# Side-chain requirements of a minibinder against a VOC domain-containing protein

Target, a VOC domain-containing protein from Pseudomonadota: MFSHVTLGTNDWAAVKSFWAAVMEALSIPVMFEYDGGIAYGEATGPKLFIGPPFDGQPATNGNGTHVAFIADSRAKVDAFYAAAMANGGSDEGPPGPRPHYHKNYYGAYVRDPDGNKLQAVCHRAEG

Starting binder, 80 residues: RHLSRAQKRQIANFFGKQYRELRARRIREGKEKGVYSKAFEKEVAKEVAEEVLQEFEATRREHPGINMSLAELIALLRAQ

Predicted structure:
């Protein structure tokens, strides 16, 4: 479906500990780091870039936009949220069931230090 | 401004891995479809190499902080 998604940062050095922690919690591998940014993903499949905007203007978040990561367990959703809170992120919805979406929906919402809204979600039945 | 030698090596390692995984997948698919031959394998290797290098070029153009030339990538891939 997606080739890649790019999220803006205004200071990669300031936010790299946030991204390292949340992506480790989700077991999402680093592709490579570069000047002012990073890429995440497997060798094939969808990729995520965090970096300065192409046009050199300040990064913005786009109201109503967020990126949702698949988590293969509820424990990873909990770890994602804890990592974000410990590393300069902000709360947008603590880990928990969202049964009005579906009976197994378990999600957490945060913002990174640039204000990008992120979700980790597990769709699997609780074991 | 400048990528470290370690950063350039990490980038080359990624695109090298991408090449090997894509090539292996297409050869496997060709065998499953009954079209495998030594000529098919050679053509796949050429096609995948071209696609990976094109993806690198597009990626560095989209993300200016990837201050690494195609020639540098090729040199590092040959050293592997």
């Amino acid at each position: 479906m997606f080739s890649h998604v790019t999220l803006g940062t205004n200071d990669w050095a300031a936010v790299k500990s946030f991204w390292a922690a949340v992506m480790e919690a989700l077991s999402i591998p680093v592709m490579f780091e570069y000047d002012g940014g990073i890429a995440y993903g497997e060798a094939t499949g969808p990729k995520l870039f965090i970096g300065p905007p192409f046009d050199g203007q300040p990064a913005t978040n786009g109201n109503g936009t967020h990126v949702a990561f698949i988590a293969d367990s509820r424990a990873k959703v909990d770890a994602f949220y804890a990592a974000a809170m410990a590393n300069g992120g902000s709360d947008e919805g603590p880990p928990g069931p969202r049964p009005h979406y579906h009976k197994n929906y378990y999600g957490a919402y945060v913002r990174d230090p640039d204000g990008n809204k992120l979700q980790a979600v597990c769709h699997r039945a609780e074991g | 401004r400048h990528l470290s030698r370690a950063q350039k090596r990490q980038i080359a390692n990624f695109f090298g891995k991408q090449y090997r995984e894509l090539r292996a997948r297409r050869i496997r698919e060709g065998k499953e479809k009954g079209v495998y031959s030594k000529a098919f394998e050679k053509e796949v290797a050429k096609e995948v190499a071209e696609e990976v290098l094109q993806e690198f070029e597009a990626t560095r153009r989209e993300h200016p902080g990837i201050n690494m030339s195609l020639a540098e990538l090729i040199a590092l891939l040959r050293a592997q």

The site lay across the target's strands and adjoining loops. The binder's first helix ran over target M31, F32, A43 and T44, while the end of its second helix and the following loop met target H4, Y34, D35, F49 and F54. All structures and binding effects described here were computed, not measured, and remain predictions however plausible they seem.

Mutations refer to binder residues. Each variant was built on and compared with the incumbent, the best design up to that point, which was initially the starting binder.

## The loop and its flanking helices

The first variant combined L3N, H63W and G65D. Binder L3 had rested against target Y34, binder H63 against target Y34 and F49, and binder G65 had shared a backbone hydrogen bond with target D35. Predicted binding was greatly reduced, and the complex could not be modelled reliably. Tryptophan may have been too large, or the new aspartate repelled by target D35.

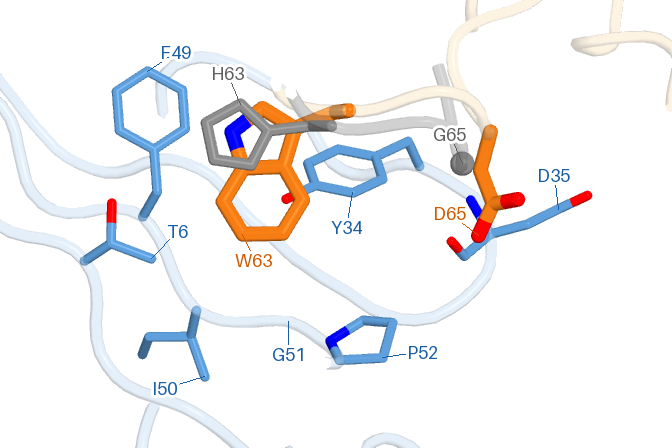
H63W and G65D near target Y34, D35 and F49, with old side chains in gray, new ones in orange and target residues in blue. Only one of the repeated predictions is pictured each time, with dashes for its possible hydrogen bonds; the text counts only contacts that most of the models share.

I11F, Q18T and P64F altered a contact with target F32, a hydrogen bond to the target A43 backbone and a contact with target F54, respectively. Predicted affinity fell steeply. No dependable binding mode emerged, possibly because threonine was too short to reach that backbone or because the loop needed proline's rigidity.

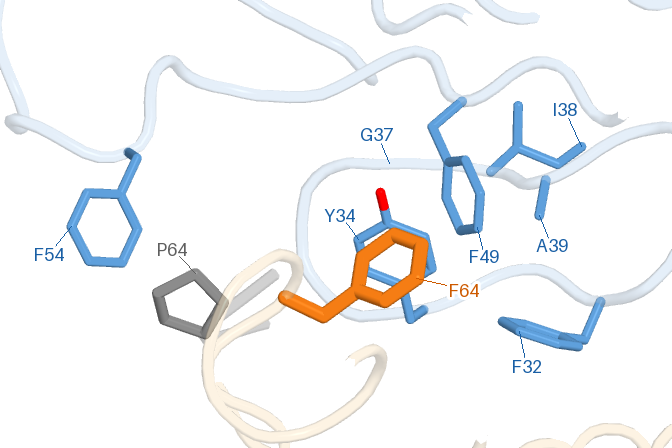
P64F overlaid on the earlier design's pose, near target Y34, F49 and F54.

The next variant carried T59F, E62Q and P64F. In the incumbent, these positions touched target F49, hydrogen-bonded to target H4 and touched target F54, in that order. It underperformed badly in silico, leaving the binder's placement uncertain. Two new phenyl rings may have crowded a surface previously met by compact side chains.

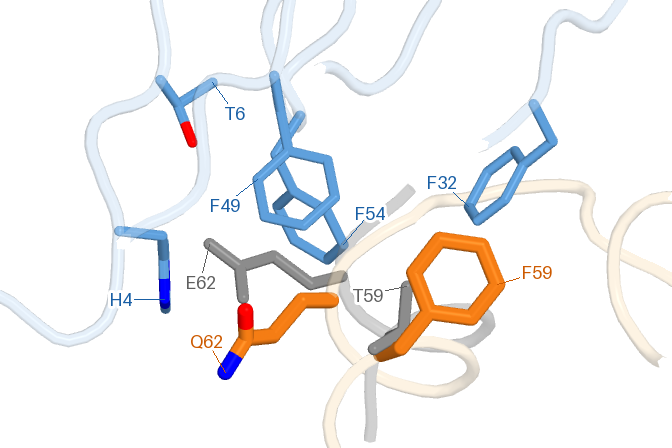
E62Q and T59F beside target H4, F49 and F54.

E62S shortened the hydrogen-bond partner of target H4, and I66W enlarged a residue lying against target F32 and Y34. The pair was predicted to impair binding severely, and no credible complex was obtained. Serine probably lacked glutamate's reach, and the indole may not have fitted beside the target's rings.

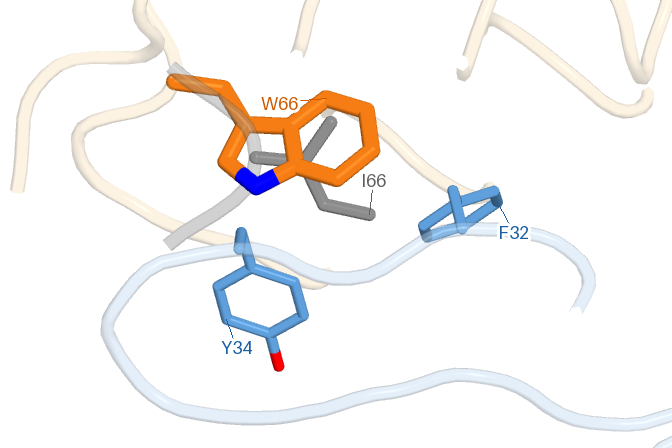
I66W next to target F32 and Y34.

## The first helix and the H4 contact

Q10N, F14R and Q18R all lay in the first helix. Binder Q10 had touched target F32 and hydrogen-bonded to the target E33 backbone, binder F14 had nestled among target M31, F32, A43 and K47, and binder Q18 had bonded to the target A43 backbone. Predicted affinity dropped sharply, with no well-defined docking. Arginine at position 14 would plausibly be unwelcome among nonpolar groups and near a lysine.

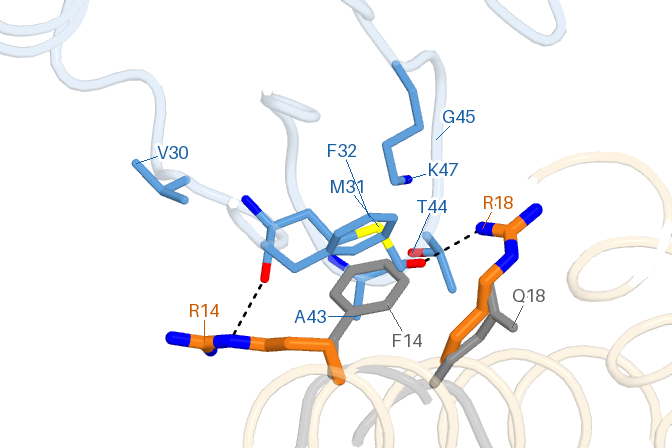
F14R and Q18R with target M31, F32, A43 and K47.

F15I replaced a ring that leaned on target F32, and E62A removed the group bonded to target H4. Predicted binding was reduced. Binder I15 kept no persistent contact with the target, and binder A62 only grazed target F54. Binder R1 gained side contact with target D35, while binder L22 left target T44. The lost ring contact and hydrogen bond could each have contributed.

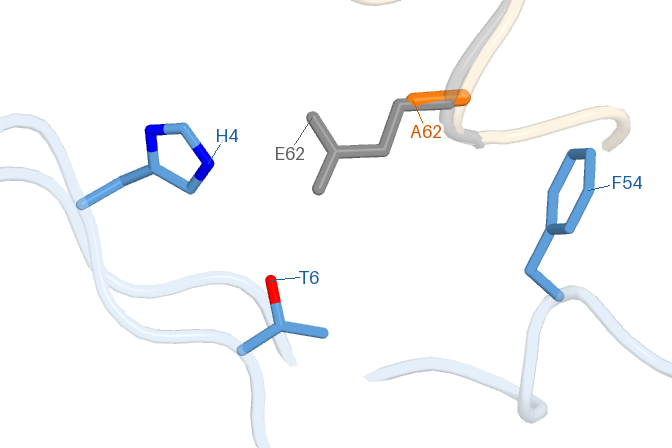
E62A near target H4, T6 and F54.

F14Y added a hydroxyl to the ring beside target M31, F32, A43 and K47, while E62Q neutralized the partner of target H4. This variant underperformed in silico. Binder Y14 hydrogen-bonded to the backbone of target E42 and A43 but lost target K47. Binder Q62 kept the bond to target H4, and binder R1 again settled against target D35. The added hydrogen bonds may not have repaid the cost of burying a hydroxyl, or the charge at position 62 may have mattered.

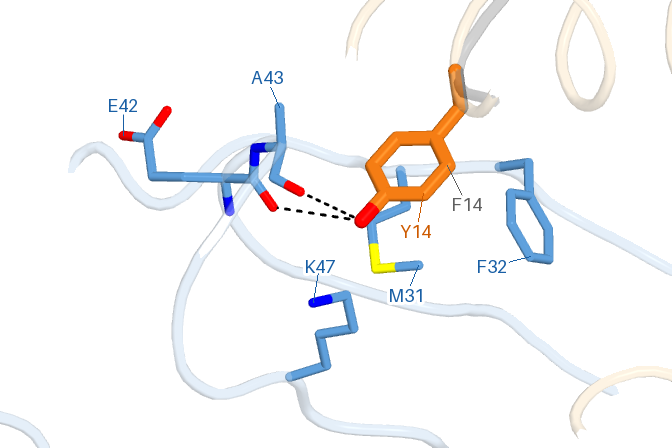
F14Y among target M31, F32, E42, A43 and K47.

F14Y was then combined with R25F, at a residue that only brushed target T44, and E62K, which reversed the charge facing target H4. Predicted binding was far weaker, and the model settled on no trustworthy arrangement. Lysine cannot accept a hydrogen bond as glutamate or glutamine can, which may explain the larger loss, though R25F could also have contributed.

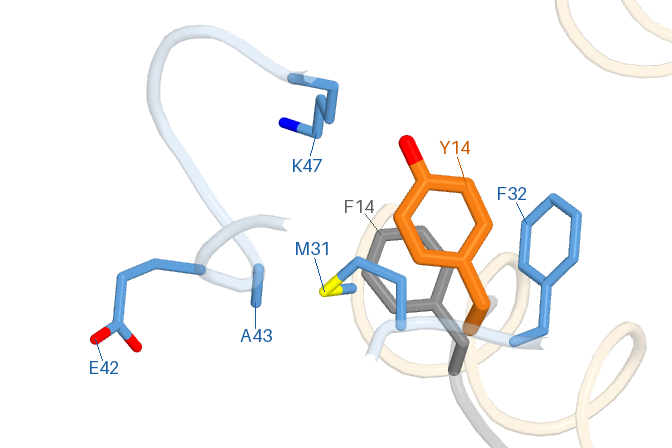
F14Y shown with target M31, F32, A43 and K47.

## The aromatic patches around F49 and F32

In the variant with I27L, H63F and L76I, only binder H63 had been in steady contact with the target, at Y34 and F49. Predicted binding was improved, and all three mutations passed into the new incumbent. Binder F63 kept both aromatic neighbours and also reached target T6, while binder L27 and I76 stayed off the interface. A less polar ring probably suited this patch, although indirect effects of the other mutations were not excluded.

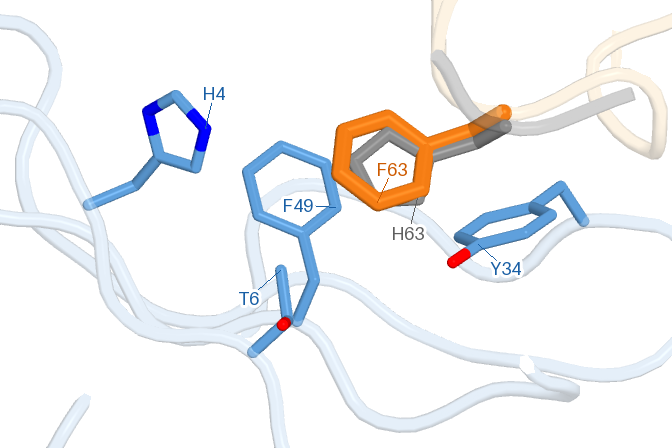
H63F against target T6, Y34 and F49.

Q10I and Q18E changed the glutamines bonded to the backbone of target E33 and A43, and F63H restored histidine against target T6, Y34 and F49. Predicted affinity fell markedly. Binder I10 only skimmed target M31 and F32, and binder E18 touched target A43 without bonding to it. Binder H63 retained the phenylalanine's neighbours. Elsewhere, binder F14 gained target E42, but binder L3 lost target D35 and binder E21 lost target A43. Neither isoleucine nor charged glutamate has a side-chain donor, so the missing backbone hydrogen bonds were a likely cause.

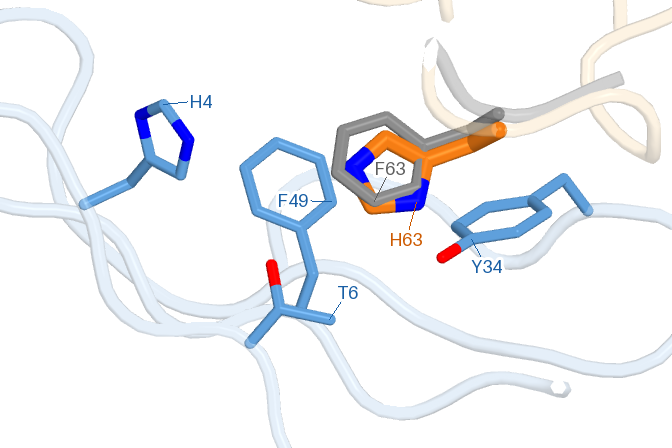
F63H with target H4, T6, Y34 and F49.

F14Q exchanged the ring beside target M31, F32, A43 and K47 for an amide, and G65N gave a side chain to the glycine bonded to target D35. Together they were predicted to impair binding strongly. The binder's position was unresolved, perhaps through loss of nonpolar burial or a distorted loop.

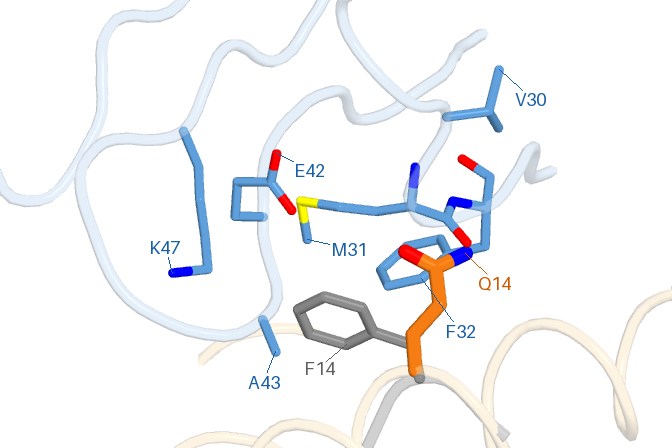
F14Q superimposed on the earlier design's pose, near target M31, F32, A43 and K47.

R1F, F14W and F15D were tested next. Binder R1 now formed a salt bridge with target D35, and both binder phenylalanines lay against target F32. The variant fell far behind in silico and yielded no convincing complex. Phenylalanine could not preserve the salt bridge, tryptophan may have overfilled its niche, and aspartate would be a poor neighbour for a phenyl ring.

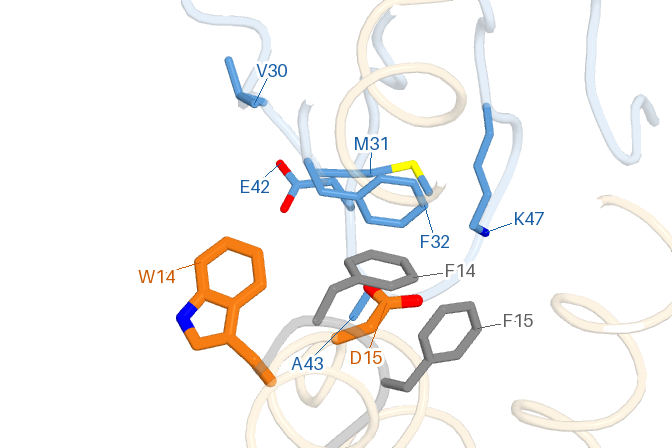
F14W and F15D laid onto the earlier design's pose, by target M31, F32 and K47.

E21V changed a residue touching target A43, and F63Y added a hydroxyl to the ring against target T6, Y34 and F49. Predicted affinity rose, and the incumbent acquired both mutations. Binder V21 still touched target A43, while binder Y63 kept its ring contacts and hydrogen-bonded to target T6. That bond plausibly helped, as might a nonpolar valine beside alanine, but the two effects were not separated.

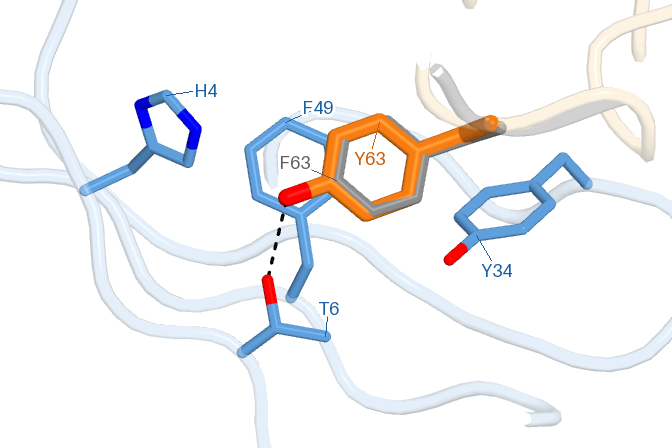
F63Y beside target T6, Y34 and F49.

## Both faces of the interface

Q10F, E62R and I66G replaced the hydrogen-bond partners of target E33 and H4 and the isoleucine against target F32 and Y34. Predicted binding was drastically reduced, with no reliable geometry to inspect. Phenylalanine offers no side-chain hydrogen bond, arginine reverses the charge, and glycine probably left a gap against the target's rings.

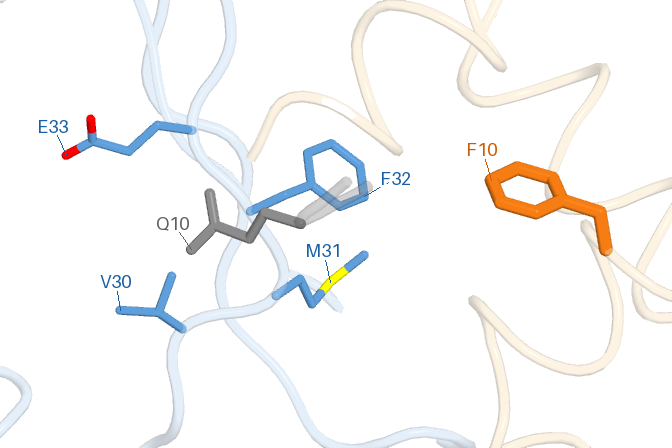
Q10F placed on the earlier design's pose, near target M31, F32 and E33.

L3I, I11W and F14E followed. Binder L3 had touched target Y34 and D35, and binder I11 and F14 had both contacted target F32. Predicted affinity was much lower, and the docking was ambiguous. Tryptophan's bulk or a carboxylate in the largely nonpolar niche at position 14 could have been responsible.

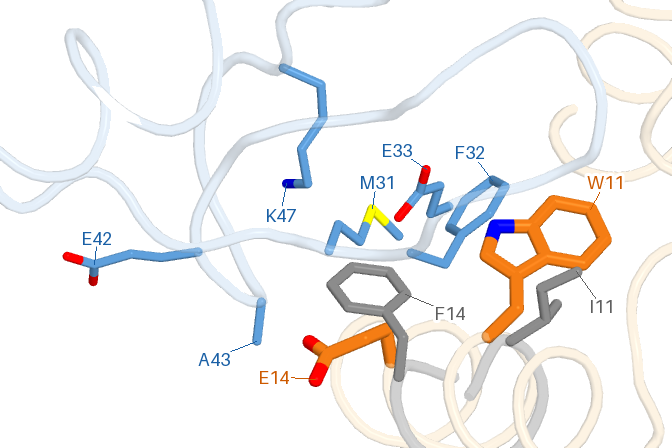
F14E and I11W near target M31, F32, A43 and K47.

F14M and Y63L made two aromatic residues aliphatic, one facing target M31, F32, A43 and K47, the other target T6, Y34 and F49. The variant underperformed by a wide margin in silico and gave no secure pose. Both replacements were hydrophobic, suggesting that ring shape or the tyrosine hydroxyl mattered beyond hydrophobicity alone.

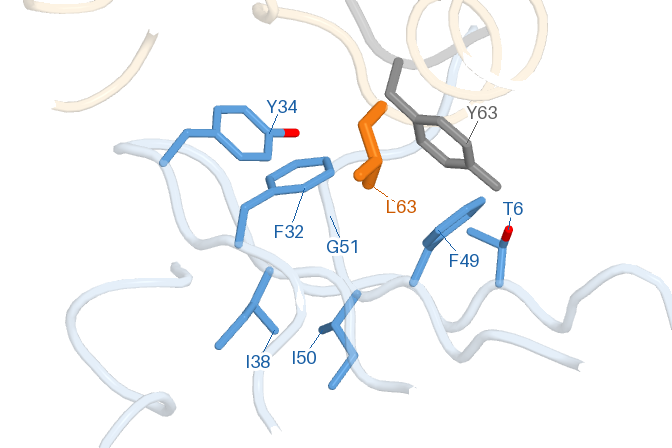
Y63L by target T6, Y34 and F49.

Q10L, L22Q and Y63I affected residues that contacted target F32 and E33, target T44, and target T6, Y34 and F49, respectively. They were predicted to impair binding substantially. Binder L10 lost the backbone bond and scarcely met target M31 and F32, binder Q22 only grazed target T44, and binder V21 left target A43. Binder I63 kept target Y34 and F49 but lost T6. The decline probably reflected missing hydrogen bonds together with looser packing.

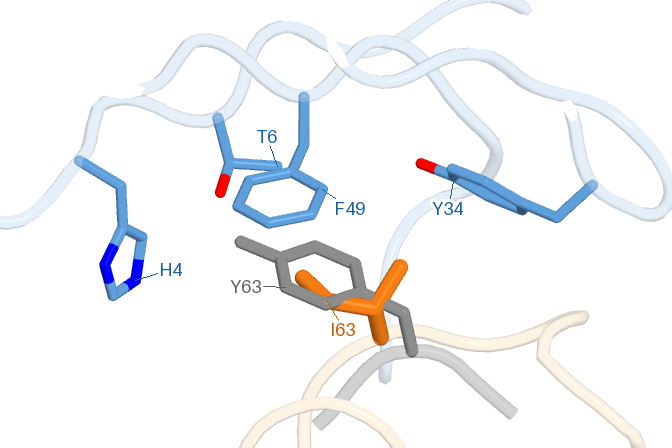
Y63I with target T6, Y34 and F49.

V21D put a charge where valine touched target A43, and G65M replaced the glycine bonded to target D35. Predicted binding was heavily reduced, and no stable placement was found. Aspartate is a poor helix former, and the loop may have required a conformation or close approach available only to glycine.

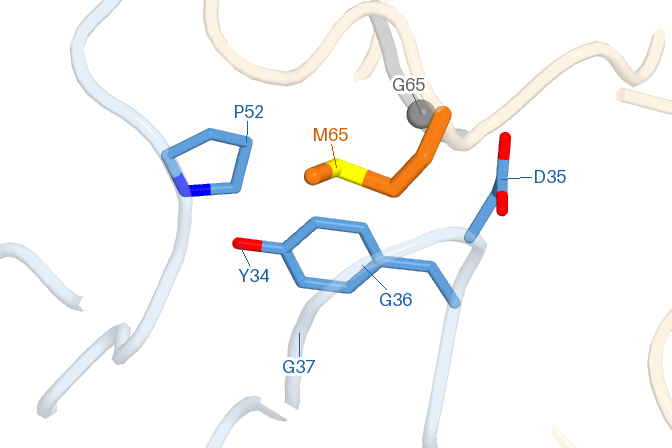
G65M overlaid on the earlier design's pose, near target Y34, D35 and P52.

## The interface as a whole

The best design carried E21V, I27L, H63Y and L76I. Its interface was modelled with confidence, and its predicted binding was far better than that of the starting binder.

Final sequence: RHLSRAQKRQIANFFGKQYRVLRARRLREGKEKGVYSKAFEKEVAKEVAEEVLQEFEATRREYPGINMSLAELIAILRAQ

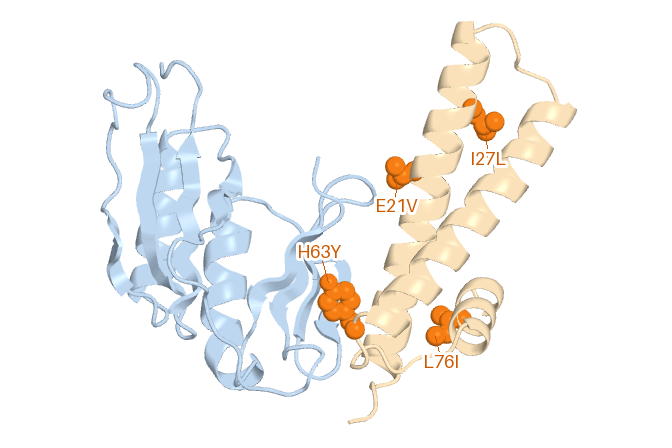
The final complex, with the target in pale blue, the binder in pale orange and side chains differing from the start as orange spheres.

The predictions favored nonpolar coverage of the target's aromatic residues, supported by well-placed hydrogen bonds. Target F32 was best served by binder I11, F14, F15 and I66, and target Y34 and F49 by a six-membered ring at binder position 63, preferably a tyrosine able to bond to target T6. Binder Q10, Q18 and G65 bonded to the backbone of target E33, A43 and D35, respectively, and binder E62 to target H4. Compact or aliphatic residues at binder positions 3, 21, 22, 59 and 64 completed the surface.

Because mutations always came in groups, individual preferences remain inferences. With that caveat, the predictions argued against replacing binder F14, E62 or G65, removing the donors at positions 10 and 18, placing aliphatic residues at 63, and introducing tryptophan or charge against the target's aromatic patches.